Antibody mutations at a polar site on the Bradyrhizobium head-tail adaptor protein

How does an antibody hold a surface where acidic and basic side chains lie among small residues and exposed backbone? The head-tail adaptor protein of Bradyrhizobium poses this problem across a patch made mostly of strands and loops. Covering polar groups strips away their water, a cost that a binder has to repay.

The target sequence is: MSAKVRRVATVNSGRGLRWPSKQPAEVLDFAIDWTARLEGDAIASSAFVVPPGVTAASSSRSARETVVWLAGGVDRGSYLVVNRITTTAGREMRQAVRIRIRARSRQ

The starting antibody Fv is: VH: QVQLVQSGAEVKKPGSSVKVSCKASGGTYRTLGSHWVRQAPGQGLEWMGIIYFKTGKTYYNQRFKGRVTITADESTSTAYMELSSLRSEDTAVYYCARVFLDFDTDNITYVWGQGTLVTVSS VL: DIVMTQTPLSLSVTPGQPASISCRSSQSLLTFAGANLLHWYLQKPGQSPQLLIYEASNRASGVPDRFSGSGSGTDFTLKISRVEAEDVGVYYCMQNRNGKYTFGQGTKLEIK

Folding the sequences together gives this model.
Amino acid sequence: MSAKVRRVATVNSGRGLRWPSKQPAEVLDFAIDWTARLEGDAIASSAFVVPPGVTAASSSRSARETVVWLAGGVDRGSYLVVNRITTTAGREMRQAVRIRIRARSRQ
Amino acid sequence: QVQLVQSGAEVKKPGSSVKVSCKASGGTYRTLGSHWVRQAPGQGLEWMGIIYFKTGKTYYNQRFKGRVTITADESTSTAYMELSSLRSEDTAVYYCARVFLDFDTDNITYVWGQGTLVTVSS
Amino acid sequence: DIVMTQTPLSLSVTPGQPASISCRSSQSLLTFAGANLLHWYLQKPGQSPQLLIYEASNRASGVPDRFSGSGSGTDFTLKISRVEAEDVGVYYCMQNRNGKYTFGQGTKLEIK
Repeated sequence: MSAKVRRVATVNSGRGLRWPSKQPAEVLDFAIDWTARLEGDAIASSAFVVPPGVTAASSSRSARETVVWLAGGVDRGSYLVVNRITTTAGREMRQAVRIRIRARSRQ
Repeated sequence: QVQLVQSGAEVKKPGSSVKVSCKASGGTYRTLGSHWVRQAPGQGLEWMGIIYFKTGKTYYNQRFKGRVTITADESTSTAYMELSSLRSEDTAVYYCARVFLDFDTDNITYVWGQGTLVTVSS
Repeated sequence: DIVMTQTPLSLSVTPGQPASISCRSSQSLLTFAGANLLHWYLQKPGQSPQLLIYEASNRASGVPDRFSGSGSGTDFTLKISRVEAEDVGVYYCMQNRNGKYTFGQGTKLEIK
């Protein structure tokens, strides 16, 4: 079994979803776990829409997760990234996740 | 490797019902959905409906509204299609097709059963 | 409902020659995530249908690379670069946008 990406947005938040922060120079992988929203369906395709200032260096998907490699962002910036998926049953779904940029990821 | 085995051929009279079974065996998979598709002699493929195993939700081709019932038993990995009020034009081969999630590869797999001939004649 | 139209309905091909089958949908099959919900099946004589191409252009596992799919939106094409005797059968396009499934009429491929 392959190692799982730890930067996973969870659906159960009572607030909008967000990822842990990244530093401006970092290029990191961030995931969305779609399992709860899929309700037994599966992901067929995925696209990420990123705002200006952040770059989607690459992306991928499995049956239940999507992953984007994010680059860029300005220190203290906050960016809303949108994932659009098509499911095996033909549903079209979207999920927004917020990413904050911090020169120190703990801050 | 997953295989689908359907129940045997049936001969039915008009006005009766038929229930065809489709059992999956082999491999470690989760069924996402189970389709039923029929093919009348010399004709193309006609989608009848689907059941999603996790939710039990069904969707039907409106041409069959009220006559087709699709059910599933997840514990035996078996899907069923019942067609009622049979007519001679319901004579066809009935196929099941399933969409599986392969747990090892996280890939989607499509598998078809061997087909079940249902003949409706007086 | 989405109507699927295949052309030609019948095709006779000399072995080793290419074949091309078109499929047109009455509505776009392109989703906002960039997938085309169009699939190609082959039904060999006496057999169940088998998946060849999914999402317009992806070959299913075990399908030879002489099969390719292309197109987007409403117009799609299946190509066989060199037809072999085992390719005989009826080819169907199928769409599953909006949770309903529709097959084209089928294209019968025969060897000359």

Binder residues carry HC for the heavy chain or LC for the light chain, and residues without a chain label belong to the target. Numbering is sequential along each chain. Every structure here, and every gain, loss or tie, is computed rather than measured. Each variant is made from, and compared with, the best design so far, called the template.

1. Does LC Thr31→Tyr rate as positive, negative or null for predicted affinity? Strongly negative, most likely. In CDR-L1, the threonine hydrogen-bonds to Thr86 and rests against both Thr86 and Glu92 on the target's strands. The variant cannot be placed reliably on the target, so its contacts are unknown. A bulky ring probably cannot fit where the short side chain makes its bond.

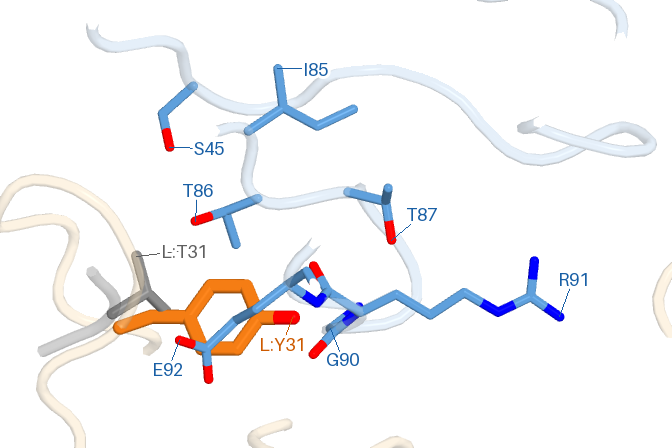
LC Thr31→Tyr is overlaid on the template's pose near Thr86 and Glu92, with the old side chain gray, the new one orange and target residues blue. Each close-up shows one of several predicted models, with close polar atoms joined by dashes; only those that persist from model to model count as bonds in the text.

2. Is HC Leu101→Lys + LC Phe32→Pro harmful or helpful to the complex? Very harmful, by prediction. The CDR-H3 leucine lies against Ala63, while the CDR-L1 phenylalanine covers Arg84, Glu92 and Met93 and has a backbone hydrogen bond to Glu92. No dependable binding arrangement emerges for the variant. Lysine brings charge to a nonpolar contact and proline lacks a backbone NH, so either could be responsible.

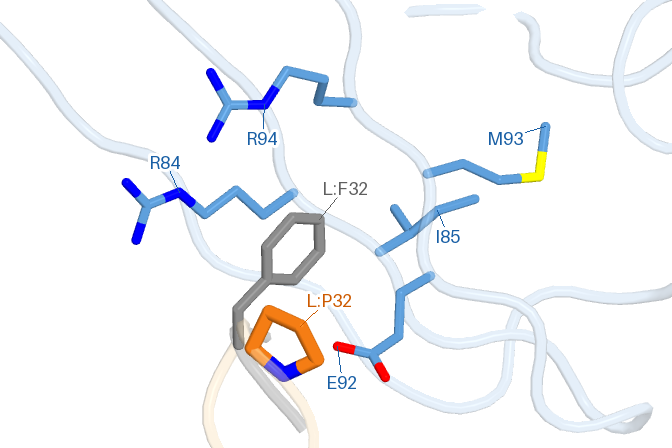
LC Phe32→Pro is overlaid on the template's pose beside Arg84, Glu92 and Met93.

3. Were the binder to carry HC Asp106→Glu, how would it fare? It is predicted to be on par with the template, which stays unchanged. The CDR-H3 aspartate hydrogen-bonds to Ser62, touches Ser62 and Ala63, and forms a salt bridge with Arg64. The longer glutamate keeps only the Ser62 interactions, suggesting that this particular salt bridge adds little.

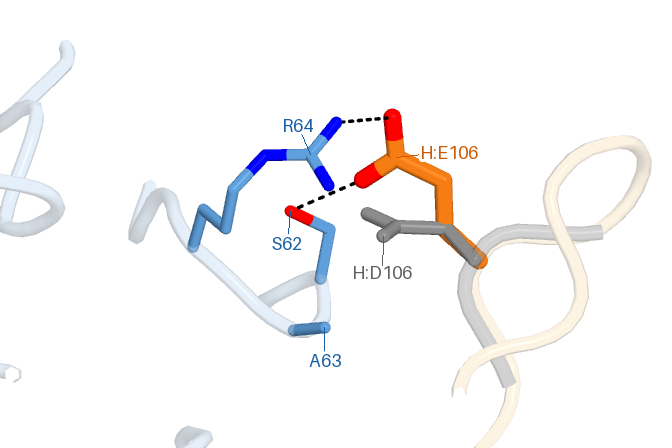
HC Asp106→Glu is shown with Ser62, Ala63 and Arg64.

4. Is the expected effect of HC Gly33→Pro on affinity positive, negative or null? Positive, most likely, and this variant becomes the template. The CDR-H1 glycine has no steady target contact, and proline only grazes Gly40. Elsewhere, HC Tyr52 meets Arg91, HC Phe103 meets Arg64, and LC Phe32 gains a backbone hydrogen bond to Arg84, while HC Lys54 and HC Asp106 lose packing. Proline may act indirectly, stiffening its loop and adjusting how the antibody sits.

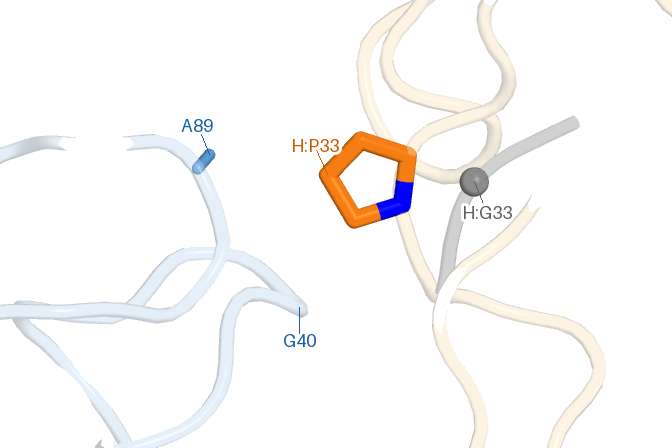
HC Gly33→Pro is shown with Gly40 and Ala89.

5. Does LC Phe32→His harm or help the modelled complex? It harms it. Histidine still lies against Arg84, but loses the phenylalanine's backbone hydrogen bond to that residue and its packing with Glu92 and Met93. LC Glu55 also loses hydrogen bonds to Ser45 and Thr86. A looser hold on the strands seems to outweigh new heavy-chain contacts with Glu39, Ser62 and Ala63.

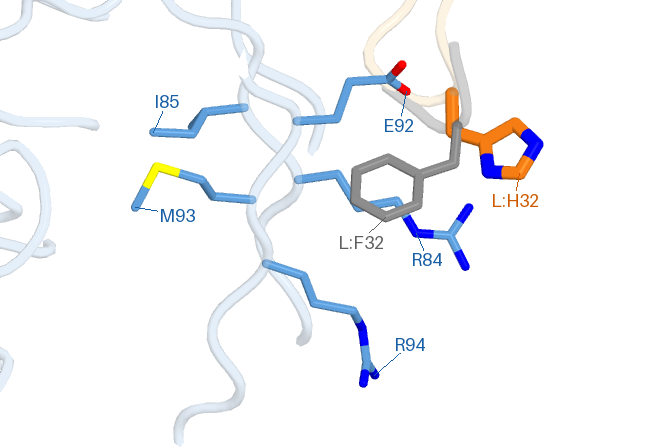
LC Phe32→His appears beside Arg84, Glu92 and Met93.

6. How would a binder carrying LC Ala33→Glu compare with the template? It is predicted to fare far worse. This CDR-L1 alanine nestles against Arg84 and Ile85, and with glutamate the antibody finds no convincing position. Although a nearby arginine might seem to invite an acid, there is probably too little room for a long, charged side chain.

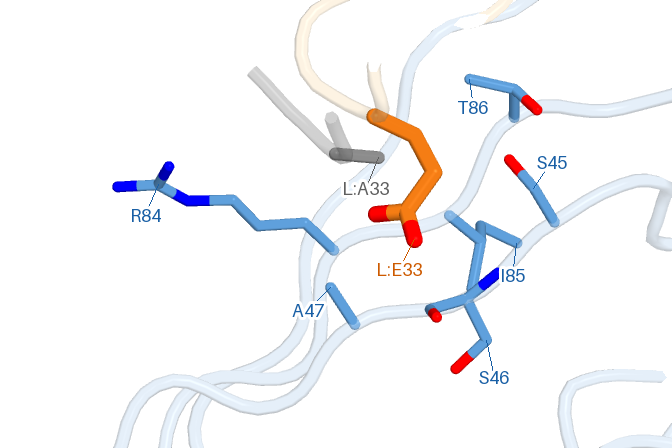
LC Ala33→Glu is shown near Arg84, Ile85 and Thr86.

7. Does HC Phe103→Glu + LC Asn96→Gln rate as positive, negative or null for computed affinity? Positive, most likely, and both mutations enter the template. In CDR-H3, glutamate replaces the ring's packing against Arg64 with a salt bridge. In CDR-L3, glutamine preserves the hydrogen bond to the Thr88 backbone and also reaches Gly90. Among other shifts, HC Pro33 gains contact with Ala89. Charge pairing and longer reach are both plausible benefits, but their shares cannot be separated.

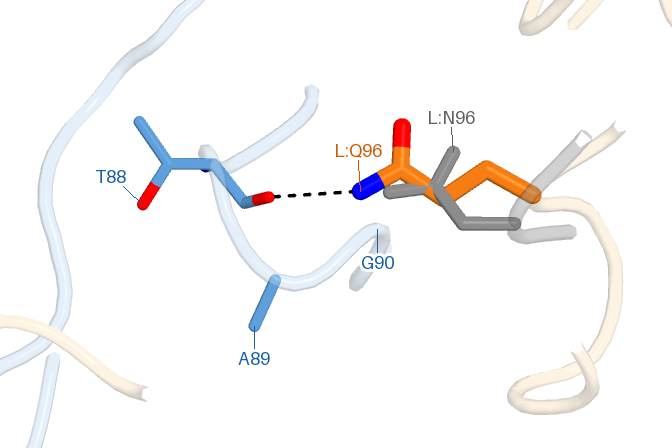
LC Asn96→Gln appears with Thr88, Ala89 and Gly90.

8. Is LC Gly99→Asp harmful or helpful to the complex? Helpful, by prediction, so it is carried forward. The CDR-L3 glycine makes no lasting contact. Aspartate lies against Arg91 and forms a salt bridge with it, while its backbone hydrogen-bonds to that of Ala89. HC Tyr59 also gains a hydrogen bond to Arg91, though LC Tyr101 loses its bond to Ala89. Giving the arginine an oppositely charged partner probably drives the gain.

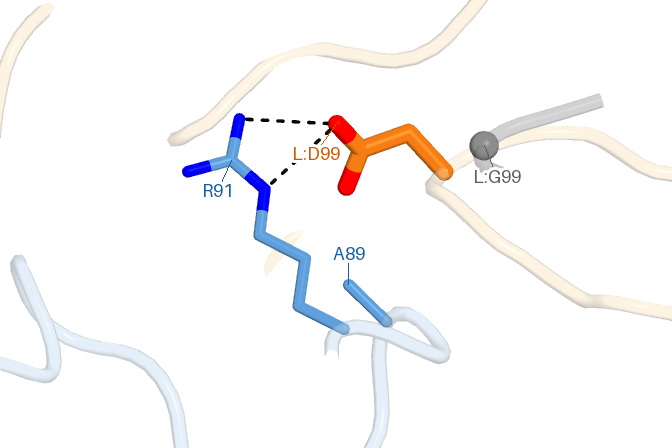
LC Gly99→Asp is shown with Ala89 and Arg91.

9. Were the binder to carry HC Pro33→Ile, how would it fare? Likely far worse than the template, according to the computation. Proline by now sits against Asp41 and Ala89, whereas isoleucine merely brushes Thr88. Neighbouring HC Leu32 loses Asp41 and Ala42, and HC Tyr52 picks up the proline's former partners. The compact ring appears to support a loop shape that a branched hydrophobic side chain does not.

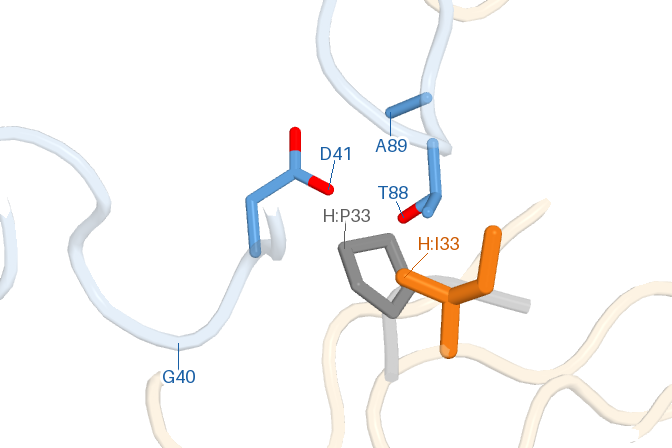
HC Pro33→Ile appears among Asp41, Thr88 and Ala89.

10. Is LC Phe32→Thr positive, negative or null for predicted affinity? Null, most likely, and the template keeps phenylalanine. Threonine gives up packing with Arg84, Glu92, Met93 and Arg94, but retains the backbone hydrogen bond to Glu92 and adds side-chain hydrogen bonding to it. Histidine, on an earlier template, loses backbone bonding at this position, so that bonding may matter more than having a ring.

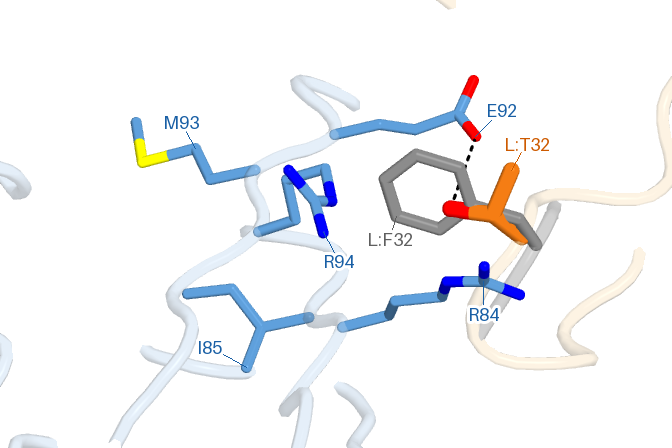
LC Phe32→Thr is shown beside Arg84, Glu92, Met93 and Arg94.

11. Does HC Tyr52→His harm or help the modelled complex? Neither; it is roughly neutral, and tyrosine stays. In CDR-H2, tyrosine both hydrogen-bonds to Arg91 and leans against it. Histidine keeps just the hydrogen bond, which seems to suffice even though HC Thr55 and HC Lys57 lose their contacts with Glu39.

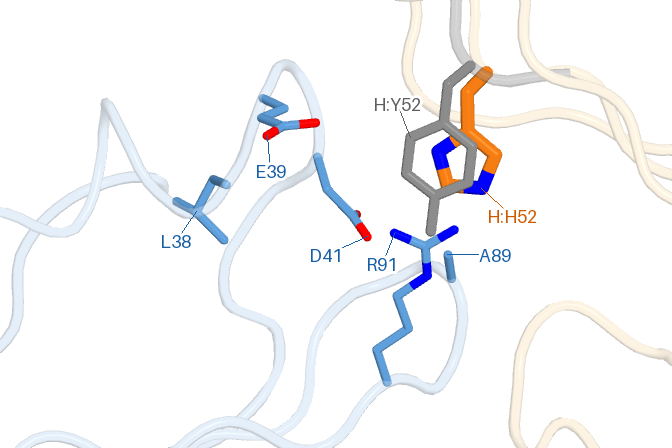
HC Tyr52→His appears with Glu39 and Arg91.

12. With HC Tyr52→Asp, how would the binder fare against the template? Far worse, the prediction says. Aspartate does not pair with Arg91. It instead touches Gly40 and hydrogen-bonds to its backbone, close to the negative charge of Glu39. HC Tyr59 loses its bond to Arg91 as well. Repulsion and a weakened network around the arginine could explain why an acid fails where histidine is tolerated.

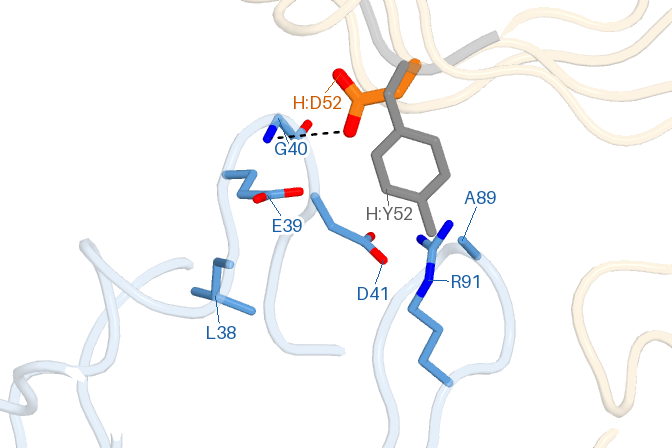
HC Tyr52→Asp is shown near Glu39, Gly40 and Arg91.

13. Does HC Arg30→Asn rate as positive, negative or null for expected affinity? Null, most likely, so the template is unchanged. The CDR-H1 arginine sits near the like charge of Arg64, which the neutral asparagine only skims. Removing that apparent repulsion brings no clear benefit, perhaps because water already screens the charges.

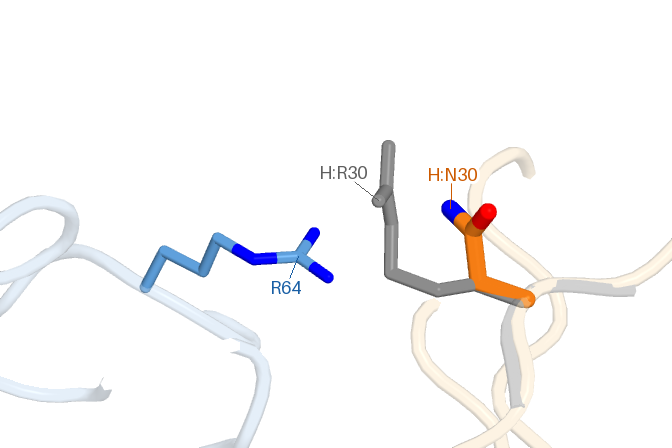
HC Arg30→Asn appears beside Arg64.

14. Is HC Pro33→Asn + LC Asp99→Asn harmful or helpful to the complex? It is predicted to be very harmful. HC Asn33 loses the proline's contacts with Asp41 and Ala89 and finds no steady replacement. LC Asn99 only grazes Ala89, without the backbone hydrogen bond or the Arg91 salt bridge, and HC Tyr52 also lets go of Arg91. Both mutations remove interactions, so neither can be blamed alone.

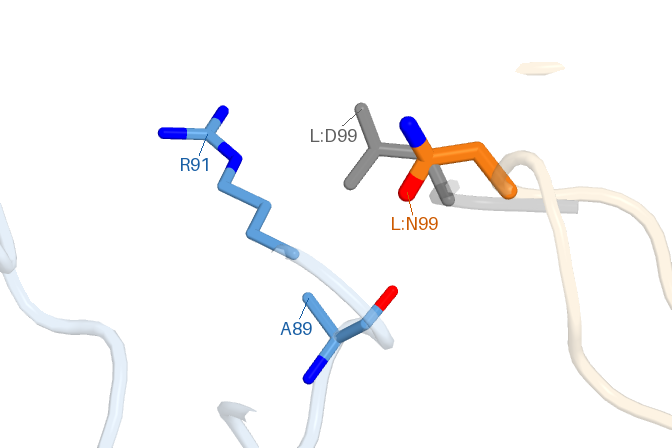
LC Asp99→Asn is shown with Ala89 and Arg91.

15. Were the binder to carry HC Ile50→Leu, how would it fare? It is expected to do far worse than the template. The CDR-H2 isoleucine has only a marginal contact with Ala89, and leucine has no steady one, a difference too small to explain the result. HC Pro33, however, loses Asp41 and Ala89, hinting that isoleucine's shape supports the neighbouring loop.

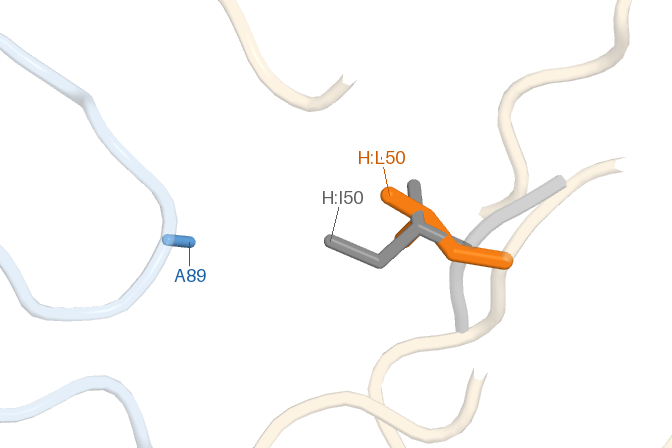
HC Ile50→Leu appears near Ala89.

The best design overall is variant 8, which carries HC Gly33→Pro + HC Phe103→Glu + LC Asn96→Gln + LC Gly99→Asp. It is predicted to be far better than the starting antibody, and its interface is modelled with confidence.

Its sequence is: VH: QVQLVQSGAEVKKPGSSVKVSCKASGGTYRTLPSHWVRQAPGQGLEWMGIIYFKTGKTYYNQRFKGRVTITADESTSTAYMELSSLRSEDTAVYYCARVFLDEDTDNITYVWGQGTLVTVSS VL: DIVMTQTPLSLSVTPGQPASISCRSSQSLLTFAGANLLHWYLQKPGQSPQLLIYEASNRASGVPDRFSGSGSGTDFTLKISRVEAEDVGVYYCMQQRNDKYTFGQGTKLEIK

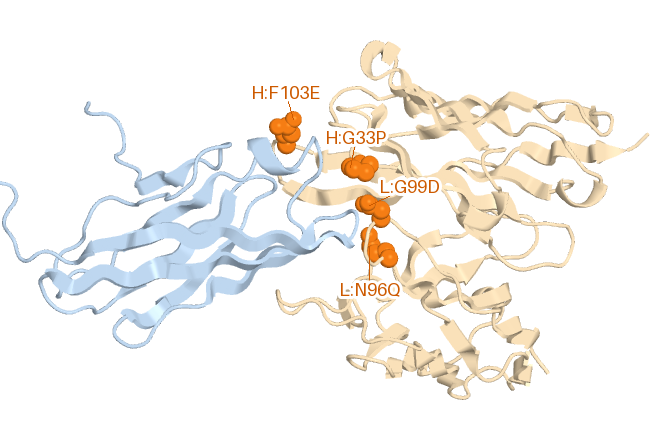
The whole final complex shows the target in pale blue, the binder in pale orange and the side chains that differ from the start as orange spheres.

What, then, does this target want from a binder? At its loops, the predictions favor well-placed opposite charges: LC Asp99 at Arg91 and, with less direct evidence, HC Glu103 at Arg64. They also favor a hydrogen-bonding ring, tyrosine or histidine, at HC 52, with proline at HC 33 and isoleucine at HC 50, apparently for shape. CDR-L3 bonds to the target backbone from Thr88 to Gly90, and LC Arg97 pairs with Glu92. Along the strands, the preference is for a small threonine at LC 31, alanine at LC 33, and a residue at LC 32 that preserves backbone hydrogen bonding, as phenylalanine and threonine do.

The predictions argue against a bulky ring at LC 31, histidine at LC 32, a long acid at LC 33, and an acid at HC 52 beside Glu39. They also discourage disturbing HC Pro33 or HC Ile50, where even a swap between hydrophobic residues is costly.